Engineer: Which surface does this binder cover? The target is the cold shock-like protein CspA from Rickettsia prowazekii.

Target sequence: MATNIVGKVKWYNSTKNFGFIEQDNGGKDVFVHKSAIDAAGLHSLEEGQEVIFDIEEKQGKAYAVNLRVK

Starting binder: SEVEELERRGDEFVRAVQEKERREGEEATYLTALFFFMIRLKEKLRRGKVSRRRFRIILAEMRRILNEEDREEAERMFNALMDRYGEEVYGPD

Predicted structure:
């Protein structure tokens, strides 16, 4: 599990309840769902917002956990 | 068992999503969301937090979304899926 990854919100769509985060150090875009945003105590994410998160994988696909604002 | 059979059907769905994602590219982002939605739904099934009947209903709707060839319509169908079942699948138990 990769931890303390810094990235910027590439886009987030509140109607779809998901988006993607672009990692600062390269790598594939990381899926983020509203559930991680809610767990962080946030209402939404804005394009370009800097965040810190950990990465978990399921069947080779990565998603964001432990989300927090930089 | 019936849970094991439903899990296998969930695995087949995940594979079909990945195959379609390969053909359509990463810009079809609702497919990644369908992937993670099914993963979480299977977890709820294993923990007894979604019934077998409910799992079948949701799976059928997800397959209709996957089979939809018009991306804009598939995305609208996905949004409806999230409105209807999102809290149950992604939310706390």
């Amino acid at each position: 599990m990769a931890t303390n990854i810094v990235g910027k919100v590439k886009w987030y769509n509140s109607t779809k309840n998901f988006g993607f985060i672009e990692q600062d150090n390269g790598g594939k875009d990381v899926f983020v769902h509203k559930s991680a945003i809610d767990a962080a105590g946030l209402h939404s994410l804005e394009e370009g917002q800097e965040v810190i998160f950990d990465i978990e994988e399921k069947q080779g696909k990565a998603y964001a956990v432990n989300l927090r604002v930089k | 068992s019936e849970v094991e059979e439903l899990e296998r059907r969930g695995d087949e769905f995940v594979r079909a999503v990945q195959e379609k994602e390969r053909r359509e590219g990463e810009e079809a982002t609702y497919l990644t969301a369908l992937f993670f939605f099914m993963i979480r739904l299977k977890e709820k099934l294993r923990r007894g937090k979604v019934s077998r009947r409910r799992f079948r209903i949701i799976l059928a709707e997800m397959r209709r979304i996957l089979n939809e060839e018009d991306r804009e319509e598939a995305e609208r169908m996905f949004n409806a899926l999230m409105d209807r079942y999102g809290e149950e699948v992604y939310g706390p138990d």

Analyst: It covers an aromatic patch on the target's strands, including Trp11, Phe18, Phe20, Phe31, His33 and Tyr63, with lysines around the rim. The 93-residue binder meets it mainly through helix 2, with helices 1 and 4 alongside. Every structure and binding effect here is a computed estimate, not a measurement.

Engineer: What does Ala33→Arg do, in the binder's helix 2?

Analyst: Predicted affinity is far lower. Alanine rests against the target's Phe18 and Phe31, and with arginine no reliable complex emerges. A long, charged side chain probably cannot fit against those rings.

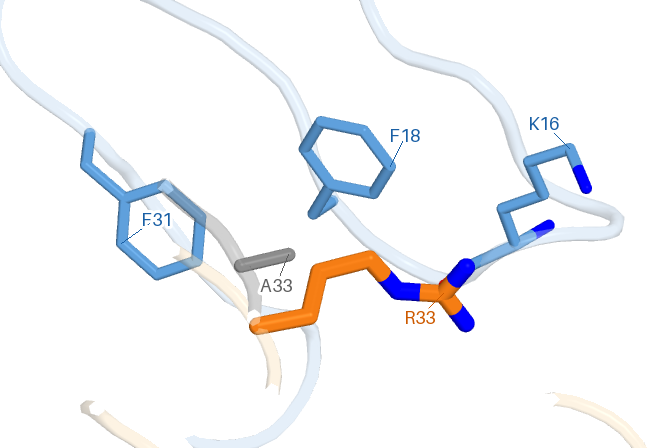
Ala33→Arg near the target's Lys16, Phe18 and Phe31, with the old side chain gray, the new one orange and target residues blue. Here and below, any dashes link polar atoms that lie close in one sampled model; some don't hold up in repeat predictions, and the text doesn't count them.

Engineer: And Asn79→Asp, in helix 4?

Analyst: The calculation strongly favors it, making it the current lead. Asparagine only grazes the target's Lys16, whereas aspartate, similar in size but negative, forms a salt bridge with it. That pairing likely explains the gain, though the binder's Phe36 and Tyr90 also extend their packing.

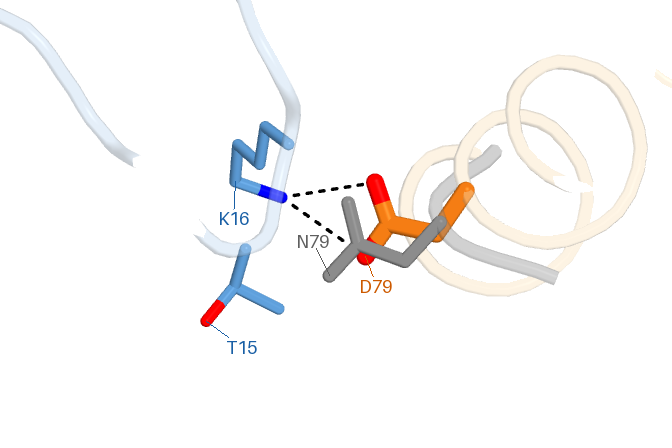
Asn79→Asp beside the target's Thr15 and Lys16.

Engineer: How about Phe36→Val + Ile39→Asp?

Analyst: This variant scores far below the current lead, with no dependable pose. Phe36 lies across the target's Phe31, Lys58, Lys61, Ala62 and Tyr63, and Ile39 against Lys58. Both mutations remove nonpolar surface from helix 2, so either could be responsible.

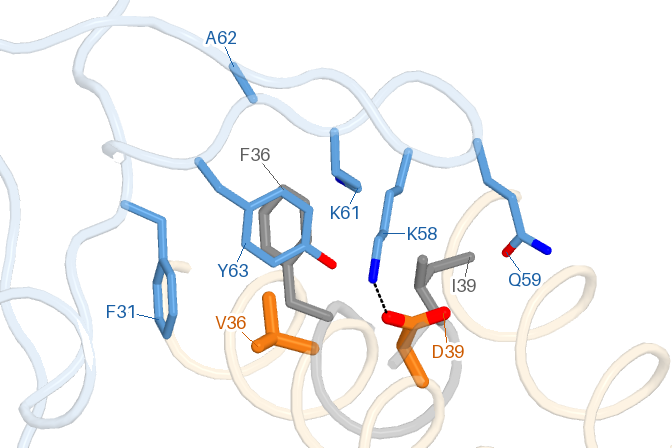
Phe36→Val + Ile39→Asp with the target's Phe31, Lys58, Gln59, Lys61, Ala62 and Tyr63.

Engineer: What about Gly86→Thr, in helix 4?

Analyst: It underperforms badly in silico. Glycine skims the target's His33, and threonine just brushes that residue and Asn17. The binder's Met82 loses His33 and its Phe36 loses Lys58 and Ala62, while other packing appears. Perhaps the branched side chain shifts the fit without bonding in return.

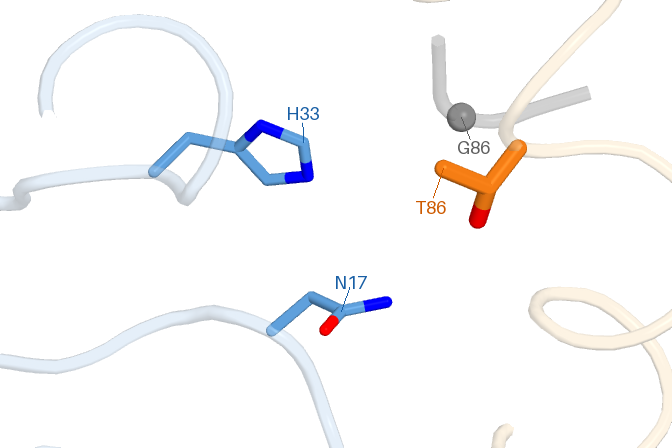
Gly86→Thr near the target's Asn17 and His33.

Engineer: How does Ala33→Lys fare?

Analyst: By the model, it is much less likely to bind, and its placement is uncertain. As with arginine, a long cation replaces the methyl group against the target's Phe18 and Phe31, suggesting too little room, a cost for burying charge, or both.

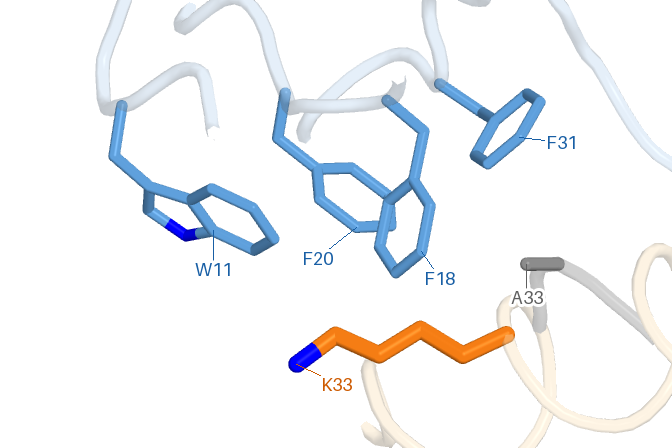
Ala33→Lys with the target's Trp11, Phe18, Phe20 and Phe31.

Engineer: And Glu21→Asp + Tyr90→Thr?

Analyst: The pair is heavily disfavored by the calculation. In helix 1, the shorter aspartate keeps the salt bridge to the target's Lys61. In helix 4, tyrosine packs on the target's Phe31, His33 and Tyr63 and makes a backbone hydrogen bond to Ser35; threonine retains only His33. Losing the ring is the likelier cause, though it isn't isolated.

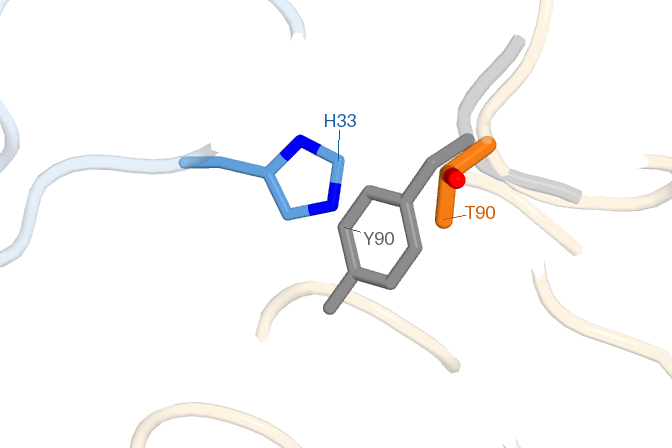
Tyr90→Thr beside the target's His33, with the old binder laid onto the new pose.

Engineer: What happens with Ala33→Thr + Gly86→Leu?

Analyst: Predicted affinity is much lower, and no trustworthy arrangement appears. Both mutations add bulk where a tiny residue meets target rings: Phe18 and Phe31 for the alanine, His33 for the glycine. Crowding at either site is plausible.

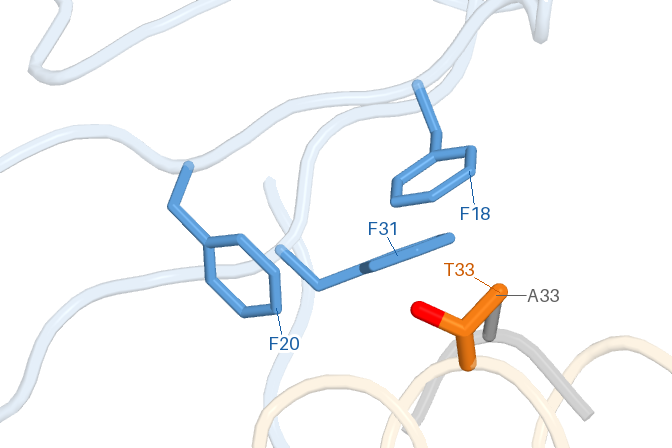
Ala33→Thr with the target's Phe18, Phe20 and Phe31.

Engineer: How about Tyr30→Gln + Ile39→Pro, both in helix 2?

Analyst: They score well below the current lead, leaving the docking unresolved. Tyr30 has only a glancing contact with the target's Phe18, while Ile39 leans on Lys58. Proline lacks a backbone amide hydrogen and may distort the helix, but the glutamine could contribute too.

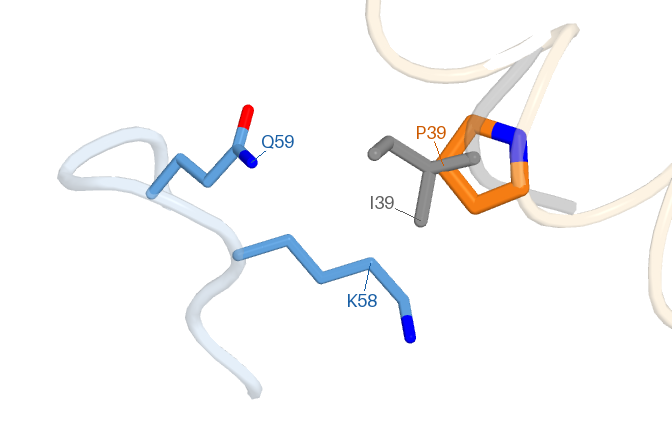
Ile39→Pro near the target's Lys58 and Gln59.

Engineer: And Ala33→Met + Glu43→Gln?

Analyst: This variant is far less likely to bind, by the model, which finds no convincing pose. Methionine is nonpolar but may overfill alanine's space against the target's Phe18 and Phe31. Glutamine also removes the charge that pairs with the target's Lys58, so the effects cannot be separated.

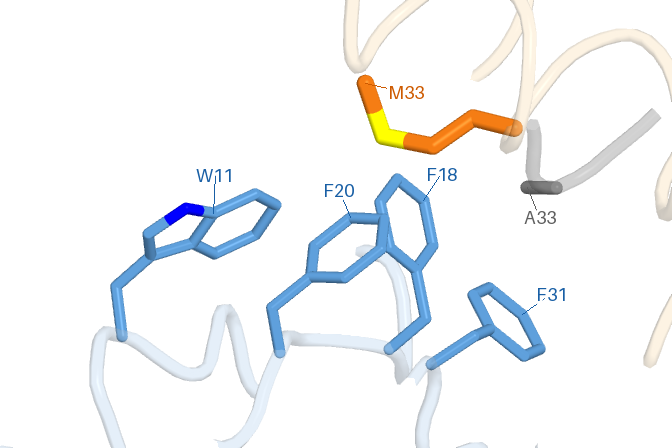
Ala33→Met with the target's Trp11, Phe18, Phe20 and Phe31.

Engineer: What comes of Phe35→Tyr + Glu87→His?

Analyst: The calculation strongly disfavors them and cannot place the binder reliably. In helix 2, Phe35 packs on the target's Lys58, Gln59 and Lys61, where an added hydroxyl might fit poorly. In helix 4, Glu87 sits near the target's Asp38, so histidine should ease repulsion. The contacts leave this result unexplained.

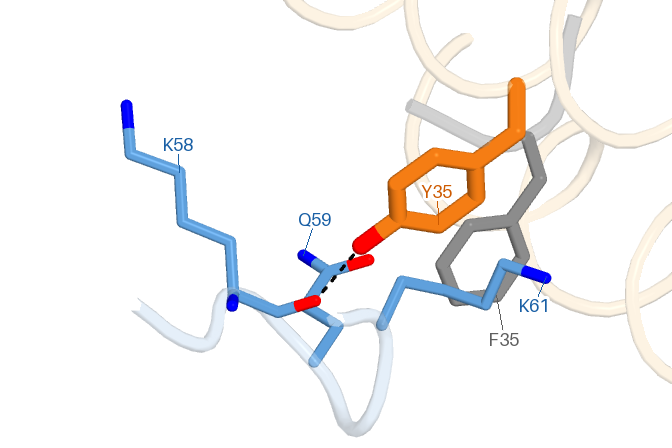
Phe35→Tyr with the target's Lys58, Gln59 and Lys61.

Engineer: What about Tyr30→His?

Analyst: Predicted affinity is lower. Either ring only grazes the target's Phe18, but the binder's Tyr90 loses its contacts with the target's Phe31, Ser35 and Tyr63. Tyr30 may therefore support the interface indirectly.

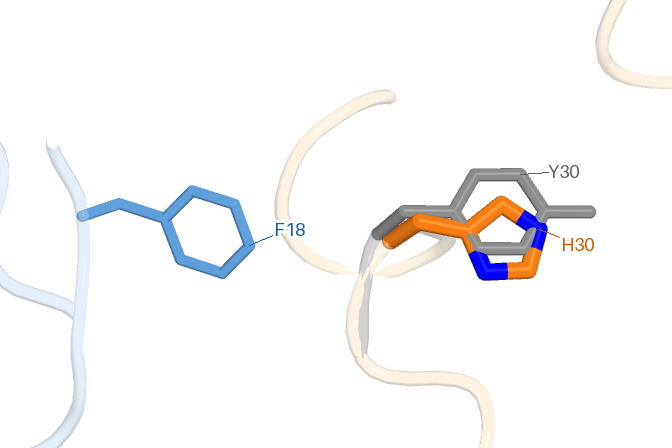
Tyr30→His near the target's Phe18.

Engineer: And Phe36→Arg + Arg40→Tyr, in helix 2?

Analyst: They underperform by a wide margin in silico, without a credible complex. Both original residues pack on the target's Tyr63, and Phe36 also covers Phe31 and nearby lysines. Moving positive charge toward the target's Lys58 and Lys61 could be costly, although the new tyrosine may matter as well.

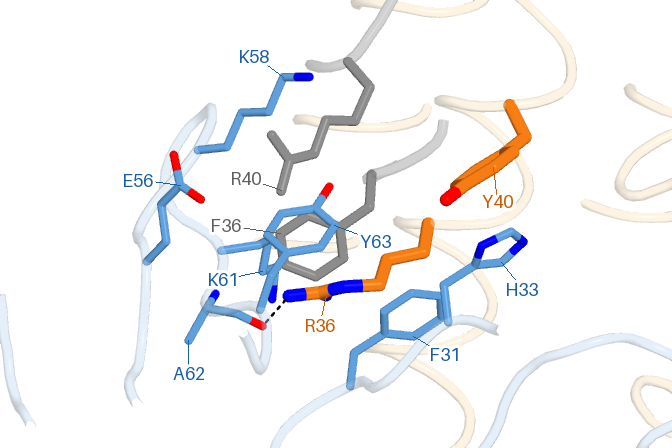
Phe36→Arg + Arg40→Tyr with the target's Phe31, His33, Glu56, Lys58, Lys61, Ala62 and Tyr63.

Engineer: How does Phe36→Tyr + Asp79→Gln do?

Analyst: It scores far below the current lead, and the pose is indeterminate. Glutamine cannot keep the salt bridge to the target's Lys16, while tyrosine adds a hydroxyl to the ring lying on the target's Phe31 and Tyr63. Either might account for the drop.

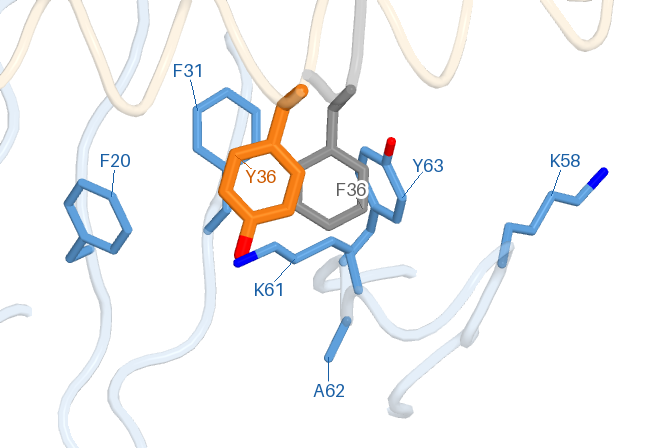
Phe36→Tyr with the target's Phe20, Phe31, Lys58, Lys61, Ala62 and Tyr63.

Engineer: What about Thr32→Leu, in helix 2?

Analyst: Predicted affinity is sharply lower. Threonine packs on the target's Phe20, and leucine reaches Phe31 and Lys61 too. However, the binder's Phe35 and Phe36 both lose the target's Lys58, and Phe36 loses Ala62. The larger side chain seems to gain contact at its neighbors' expense.

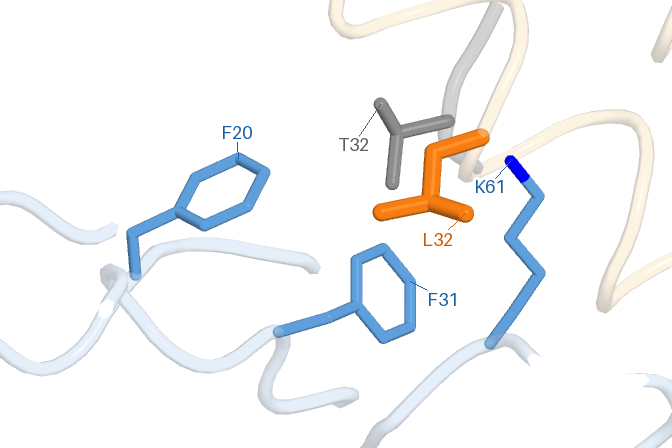
Thr32→Leu with the target's Phe20, Phe31 and Lys61.

Engineer: And Gly86→Asp?

Analyst: It outperforms the current lead in silico and replaces it, keeping Asp79. Where glycine hardly reaches the target, aspartate hydrogen-bonds to the target's Asn17 and His33. Threonine makes neither bond, so suitably placed acceptors probably pay for the added bulk and some lost packing.

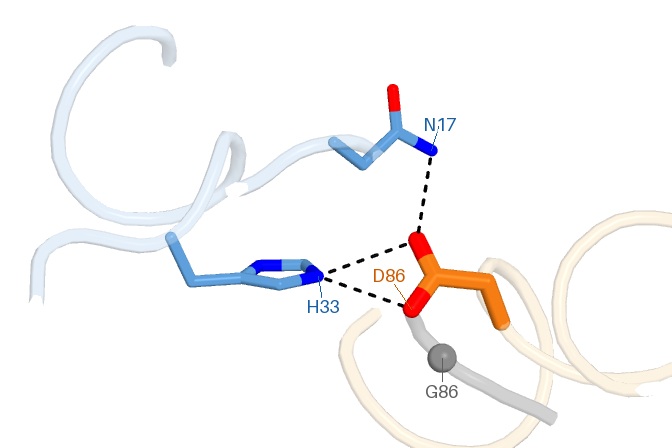
Gly86→Asp beside the target's Asn17 and His33.

Engineer: What does Tyr90→Lys do?

Analyst: The model makes it much less likely to bind. Tyrosine now packs on the target's His33 and Ser35. Lysine instead lies along Lys16 and Asn17, hydrogen-bonding to the Thr15 backbone and keeping a backbone-mediated link with His33. The binder's Asp86 loses its hydrogen bonds, and its Ala33 loses the target's Phe31. The ring apparently helps seat this end of the interface.

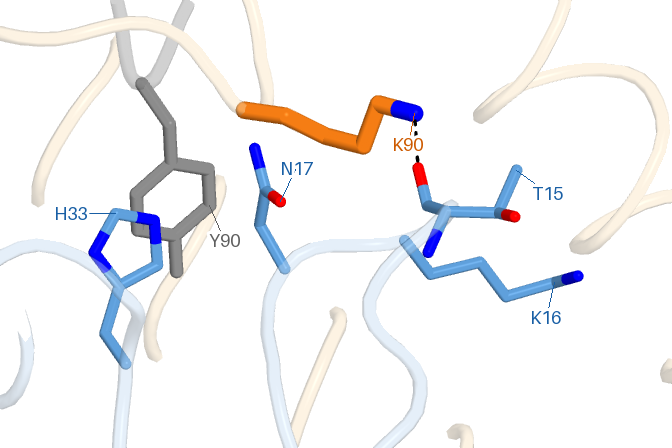
Tyr90→Lys with the target's Thr15, Lys16, Asn17 and His33, the old binder laid onto the new pose.

Engineer: And Gln18→Leu + Thr29→Arg?

Analyst: The calculation favors this variant, and both mutations join the current lead. In helix 1, glutamine skims the target's Gln59, whereas leucine packs on Lys61. In helix 2, arginine keeps threonine's contacts with the target's Trp11 and Phe20, adds Phe18 and forms a salt bridge to Asp29. Arginine suits aromatic faces beside an acid, which may offset like charges nearby: it approaches the target's Lys10, and the binder's Glu26 nears Asp29. The binder's Glu75 also gains a salt bridge to the target's Lys16. Neither mutation can be credited alone.

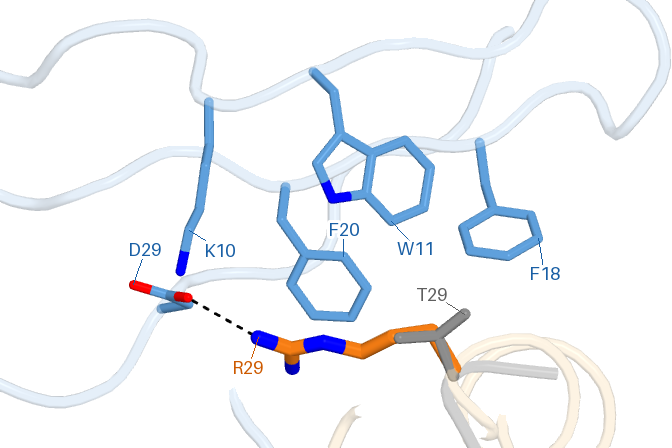
Thr29→Arg with the target's Lys10, Trp11, Phe18, Phe20 and Asp29.

Engineer: Which design is best overall?

Analyst: The one carrying Gln18→Leu + Thr29→Arg + Asn79→Asp + Gly86→Asp. Its predicted affinity is far higher than the starting binder's, and its interface is confidently modelled.

Final binder: SEVEELERRGDEFVRAVLEKERREGEEARYLTALFFFMIRLKEKLRRGKVSRRRFRIILAEMRRILNEEDREEAERMFDALMDRYDEEVYGPD

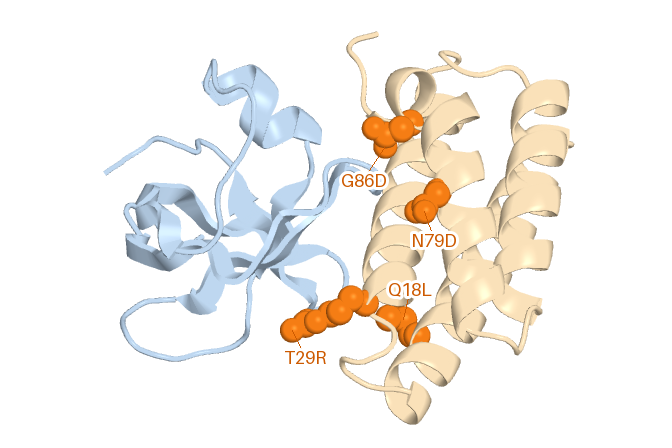
The whole final complex, with the target pale blue, the binder pale orange and side chains that differ from the start as orange spheres.

Engineer: So what does this target want from a binder?

Analyst: The predictions favor a close fit over its aromatic patch, with small binder residues at Thr32 and Ala33 and a ring at Tyr90. The best design also retains nonpolar Phe35, Phe36 and Ile39, though these change only in paired mutations.

Around the rim, they favor acids: binder Asp79 against target Lys16, and binder Asp86 against target Asn17 and His33. The binder's Glu21 and Glu43 remain paired with the target's Lys61 and Lys58, and its Leu18 and Arg29 are favored together.

On the binder, the calculations argue against long cations at position 33, leucine at 32, threonine at 86, histidine at 30 and giving up the ring at 90.